Student: The target is a sulfurtransferase from Rhodospirillales: MSGGTLSDATTVRTSSSEGYAGDIPAAETWQHLAGDTEAVLVDVRTNAEWSYVGVPDLTSLDKRPLNVSWKLFPAMTENADFQGQLEAAGLQPGQRLFFLCRSGVRSRAAARAMTEAGLGPCYNISDGFEGDRSEAKRRGAMGGWRHAGLPWVQE

The starting minibinder is: SERIEELKEDLEVMIEVIKKRAKKEGDKEIIDLMEDIKVDIFNKVDTEEELLEIYKKLMEILQ

In silico complex, binder last:
């Protein structure tokens, strides 16, 4: 009973048992962003992380990340206006949203919350921008957007 | 637990930003302190109470 991969250029949600459309590694996310003009990368990291760590570079795909913080630096308190800020960006019903944070924790929460709000399909980029430190210890290599060799910049 | 996982992630974000700022300022004492705290989080700390004490220390540094 597979959660079937589509034979066309779009990804069909195969399960929502976790309250969102699914976990997808950064490298696979790139393929979806490249193949679907309507797909959106939502970077839910803090403004400090954008400034000090760097951001995804989607210019080769003629896209820009949508930057809306899930938690607010420095206190790391929840952004009560997260949904409103995301909706103000002009998202259309049915656009696939790929949520990115540092390691997949905040972005999973954001994907669940926006699925509940009726946006999406919402995916979690499970290895994040910088990867999961625990997984790096086990496998000897970091995952994530940066370690997958995907384009990024620090400004 | 999910709450502990979330709190560890928050602390790691705070630590990374503090380290980056300290690097720009040449403050090696703060860089070393952040590395020590990071080791504690991954190897020694298992309770929410302990993590909240670390959070308070980091907030003092950030303020």

Tutor: Every structure and effect here is computed by a model, with nothing measured in a lab.

Student: Will the target be bound less tightly after D10I in the binder?

Tutor: Yes, far less tightly, the model predicts. The binder's Asp10, in helix 1, lies against the target's Lys71 and Met76 and forms a salt bridge with the lysine. Isoleucine has no charge to offer, which may be why no reliable bound structure emerges. The starting design remains our baseline.

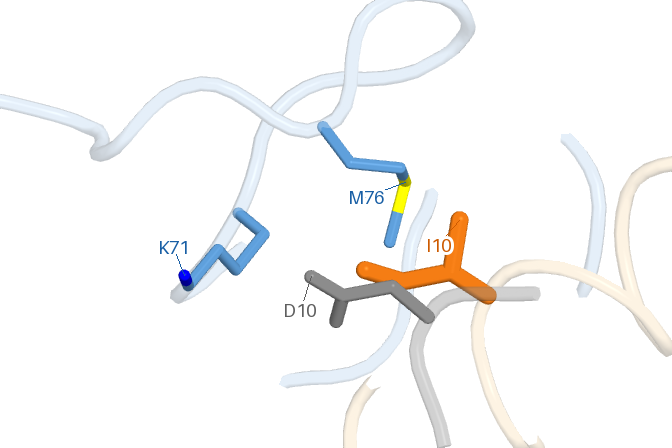
D10I beside the target's Lys71 and Met76, with the old side chain gray, the new one orange and target residues blue. The close-ups each come from a single predicted structure, whose polar contacts are dashed; the discussion ignores those that don't recur across predictions.

Student: How does E9K change affinity?

Tutor: It is predicted to lower it sharply. The binder's Glu9 forms salt bridges with the target's Arg102 and Arg106, hydrogen-bonds to Ser103 and touches Val105. Lysine would presumably be repelled by those arginines, and the model cannot place this variant with confidence.

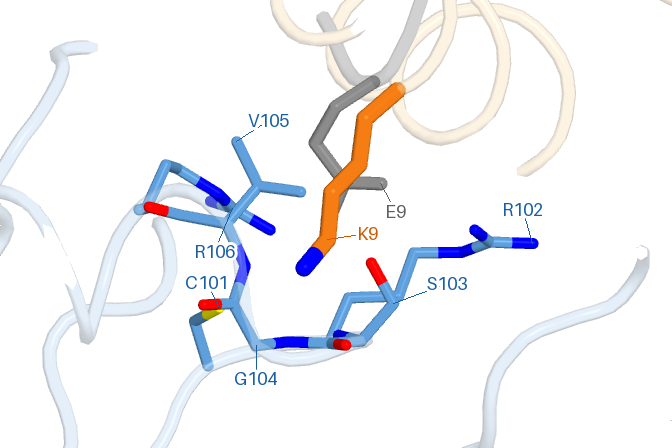
E9K laid onto the earlier design's pose, near the target's Arg102, Ser103, Val105 and Arg106.

Student: If the binder carried E9D, would binding get stronger?

Tutor: Yes, much stronger in the prediction. Aspartate keeps the contacts with the target's Ser103, Val105 and Arg106, but loses Arg102. A shorter acid may fit this positive patch better, though the contacts alone don't explain the gain. This variant becomes the baseline.

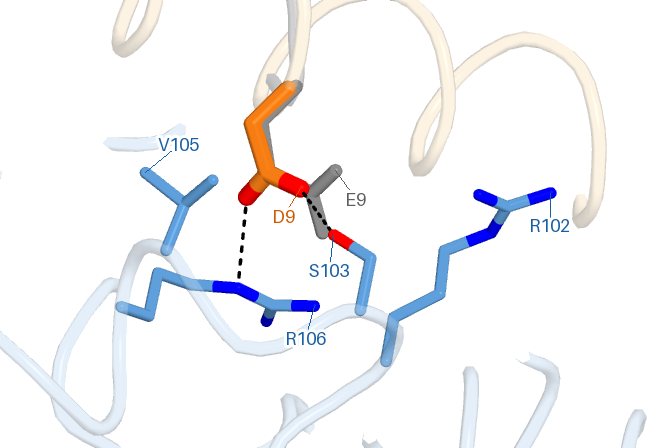
E9D with the target's Arg102, Ser103, Val105 and Arg106.

Student: Is E16L bad news for binding?

Tutor: No, it is predicted to be good news. The binder's Glu16, further along helix 1, sits near another negative charge, the target's Glu130. Leucine removes that likely repulsion and makes a hydrophobic contact with the target's Val53, while the binder's Asp9 gains a salt bridge to the target's Arg102. E16L joins E9D in the baseline.

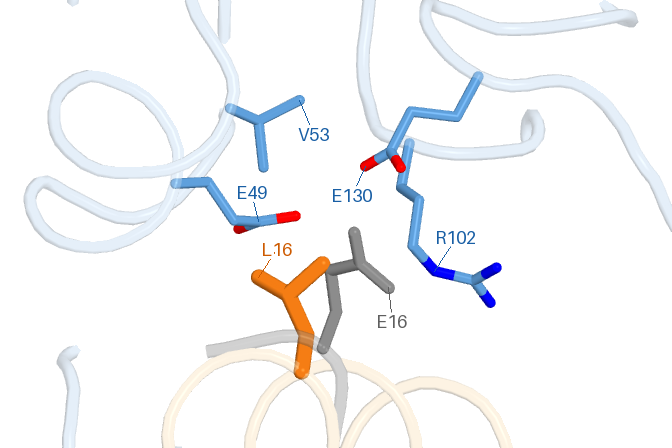
E16L among the target's Glu49, Val53, Arg102 and Glu130.

Student: Will the target be held less tightly after D10S?

Tutor: Yes, predicted binding is much weaker. Serine still touches the target's Met76, but its link to Lys71 is a hydrogen bond where aspartate has a salt bridge. Together with the isoleucine result, this suggests that the negative charge matters and polarity alone is not enough.

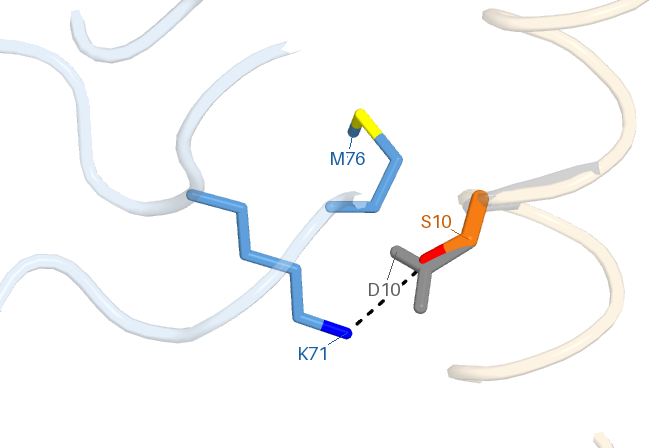
D10S next to the target's Lys71 and Met76.

Student: What does V13Q do to affinity?

Tutor: It is expected to reduce it greatly. The binder's Val13, in helix 1, nestles against the target's Glu49 and Met76. With glutamine there is no trustworthy model of the complex, perhaps because a longer, polar side chain suits this spot poorly.

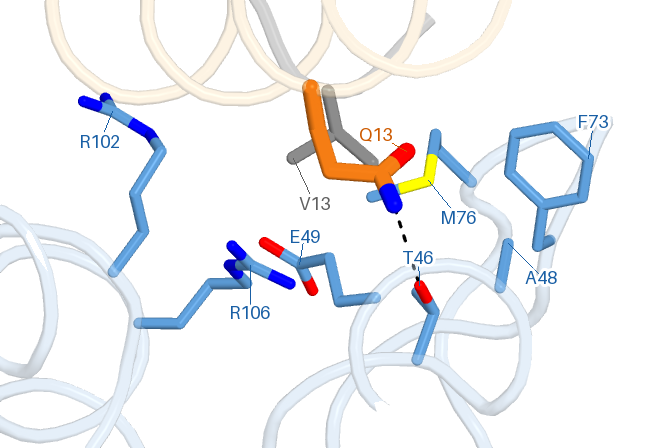
V13Q with surrounding target residues, including Glu49, Phe73 and Met76.

Student: With E5N, would binding get stronger?

Tutor: No, the model has it weakening instead. Near the start of helix 1, the binder's Glu5 rests on the target's Val105 and pairs with Arg108. Asparagine, shorter and neutral, makes no lasting contact with the target, so both reach and charge may count here.

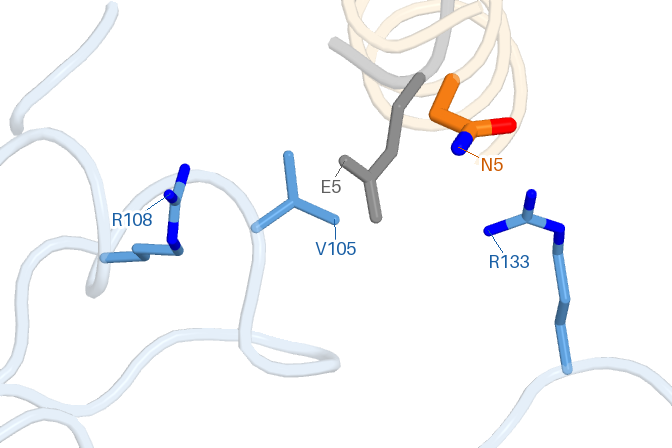
E5N with the target's Val105, Arg108 and Arg133.

Student: Is Y55V bad news?

Tutor: Yes, very bad for predicted binding. The binder's Tyr55, in helix 3, leans on the target's Ala75 and hydrogen-bonds to its backbone. Valine seems too short to reach and keeps neither contact. The binder's Arg3 also ends up near the target's Lys71, bringing two positive charges together.

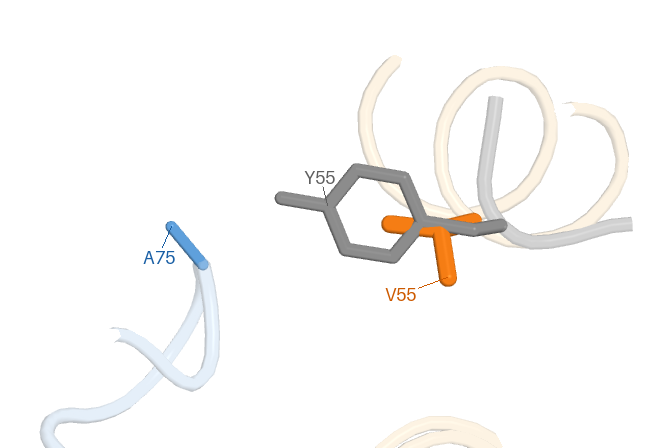
Y55V and the target's Ala75.

Student: Will the target be bound less tightly after E6K?

Tutor: Yes, by a wide margin in the model. The binder's Glu6, in helix 1, only grazes the target's Lys71 and Val105, and lysine finds no stable partner, so direct contacts explain little. Reversing a charge near the target's positive residues may be enough to disfavor binding.

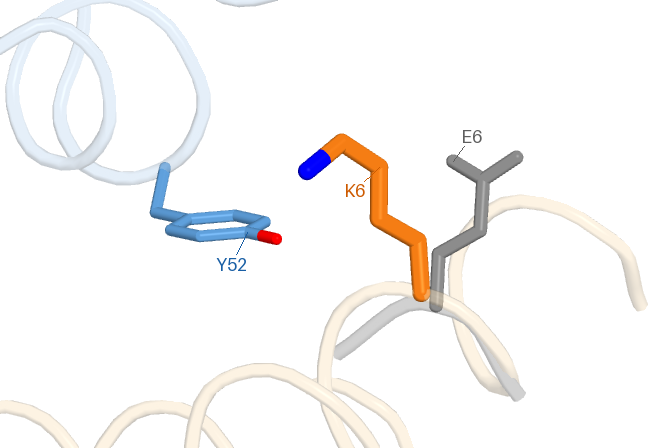
E6K with the old binder laid onto the new pose, showing the target's Tyr52.

Student: How does L16K change affinity?

Tutor: The prediction is a steep drop. Like the binder's Leu16, lysine touches the target's Val53, and it adds a salt bridge to Glu130, but it also comes close to the target's positive Arg146. With charges of both signs nearby, this site appears to prefer neutral leucine to either lysine or glutamate.

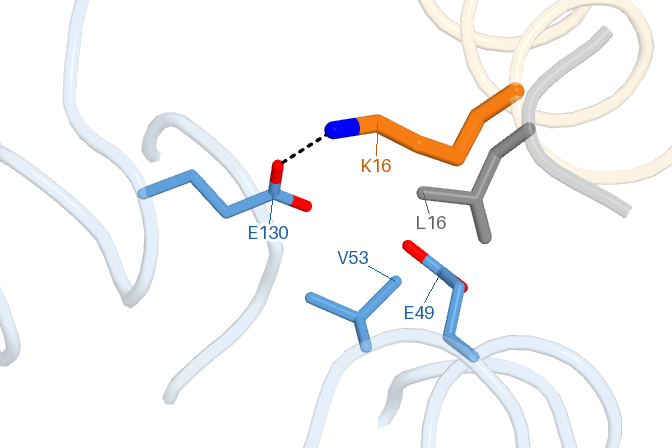
L16K near the target's Glu49, Val53 and Glu130.

Student: If the binder carried D10W, would binding strengthen?

Tutor: No, it is predicted to weaken greatly. Tryptophan spreads over the target's Thr46, Lys71, Leu72, Phe73, Pro74 and Met76, and hydrogen-bonds to the Pro74 backbone. Position 10 loses its salt bridge, although the binder's Glu6 now pairs with the target's Lys71.

Meanwhile, the binder's Glu5 and Asp9 both leave the target's Val105, and Glu5 lets go of the target's Arg108. The bulky ring seems to win local contacts at the cost of displacing helix 1.

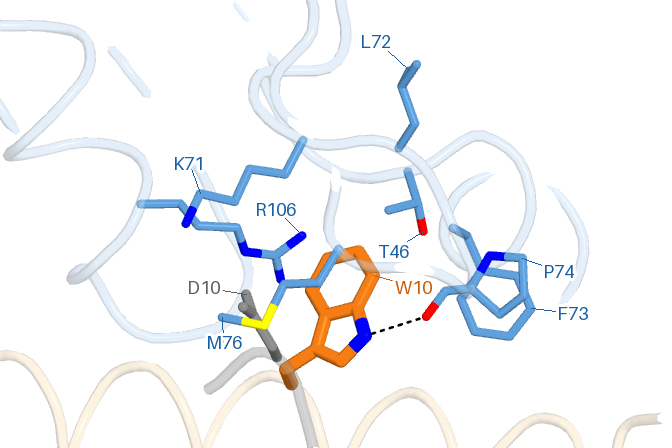
D10W among target residues including Thr46, Lys71, Phe73, Pro74 and Met76.

Student: Is V13I bad news for binding?

Tutor: Yes, computed binding is weaker. Isoleucine touches the target's Glu49 and Met76 just as valine does, so the contacts give no clear reason. There may be little room for even one extra carbon.

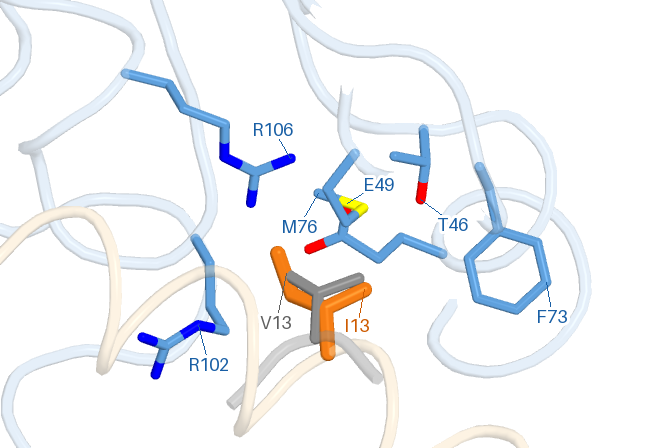
V13I amid target residues including Glu49, Phe73 and Met76.

Student: Will the target be held less tightly after V13Y?

Tutor: Yes, the predicted loss is large. Valine's fit against the target's Glu49 and Met76 gives way to a complex the model cannot settle on. Glutamine, isoleucine and tyrosine differ chemically but are all larger than valine, which points to limited space.

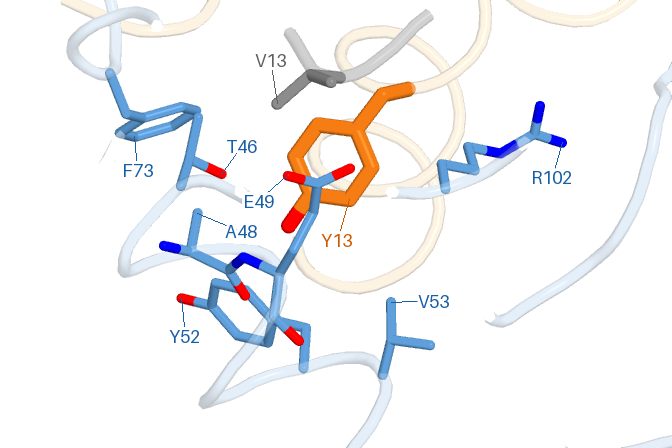
V13Y with target residues including Ala48, Glu49, Tyr52 and Phe73.

Student: How does E12D affect affinity?

Tutor: It probably leaves it about the same. The binder's Glu12, in helix 1, lies along the target's Arg102 and forms a salt bridge with it. Aspartate keeps only the bridge. That arginine also gains contact with the binder's Leu16, loses its bridge to Asp9 and sits near the binder's positive Lys38. These changes may cancel out, and the baseline keeps Glu12.

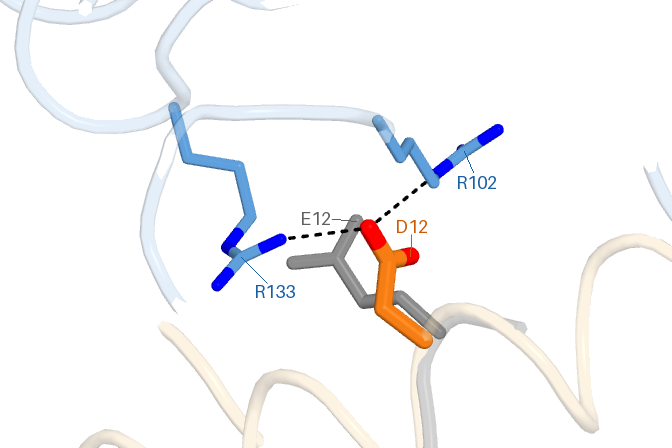
E12D with the target's Arg102 and Arg133.

Student: If the binder carried Y55F, would binding get stronger?

Tutor: No, it is expected to weaken. Phenylalanine still rests on the target's Ala75, but without the hydroxyl it cannot hydrogen-bond to the backbone, and the binder shifts position. Since the loss is smaller than with valine, both ring and hydroxyl seem to contribute.

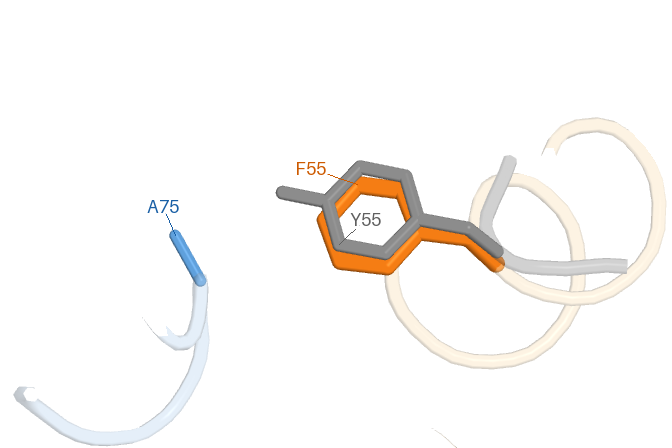
Y55F against the target's Ala75.

Student: Is K38D bad news for binding?

Tutor: No, the prediction makes it good news. The binder's Lys38, in helix 2, sits close to the target's Arg133. Aspartate turns that likely repulsion into a salt bridge, and the binder's Glu12 now pairs with the same arginine. The substitution enters the baseline.

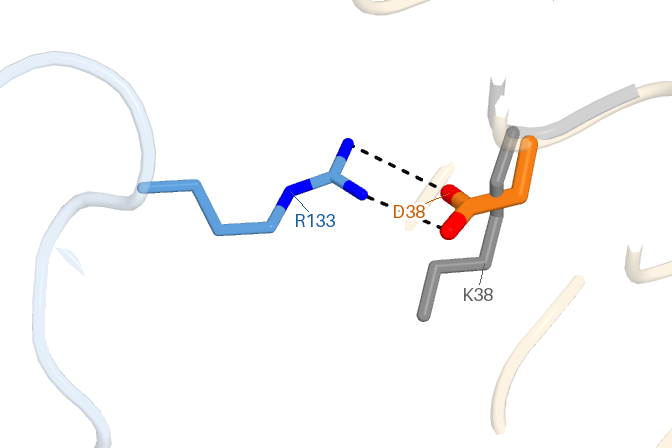
K38D facing the target's Arg133.

Student: Which design comes out best overall?

Tutor: The one with E9D+E16L+K38D, which has a confidently modelled interface and is predicted to bind far better than the start: SERIEELKDDLEVMILVIKKRAKKEGDKEIIDLMEDIDVDIFNKVDTEEELLEIYKKLMEILQ

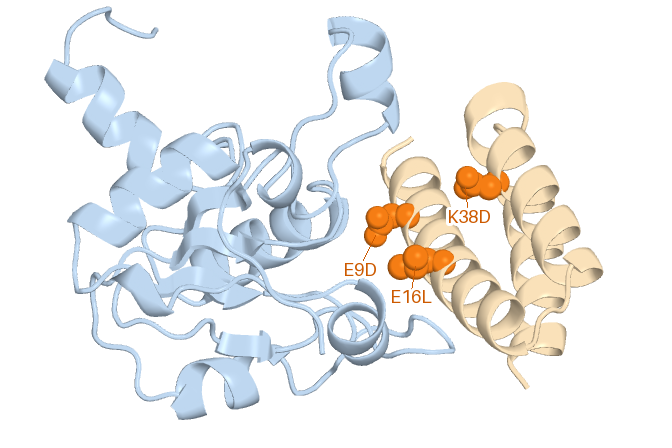
The whole final complex, with the target pale blue, the binder pale orange and side chains that differ from the start as orange spheres.

Student: So what does this target want from a binder?

Tutor: The predictions favor acids facing its positive residues. The binder's Glu5 meets the target's Arg108, Asp9 meets Arg102 and Arg106, Asp10 meets Lys71, and Asp38 meets Arg133. Length can matter: aspartate is much preferred at binder position 9, while either acid serves at 12.

They also favor well-fitted uncharged side chains: a small valine at binder position 13, leucine at 16 against the target's Val53, and tyrosine at 55 for its ring and hydroxyl. The binder's Val17 and Leu62 also contact the target's Phe73, though neither position is varied here.

The predictions argue against lysine at binder positions 6, 9, 16 and 38, glutamate at 16, giving up the acid at 5 or 10, enlarging residue 13 and trimming Tyr55.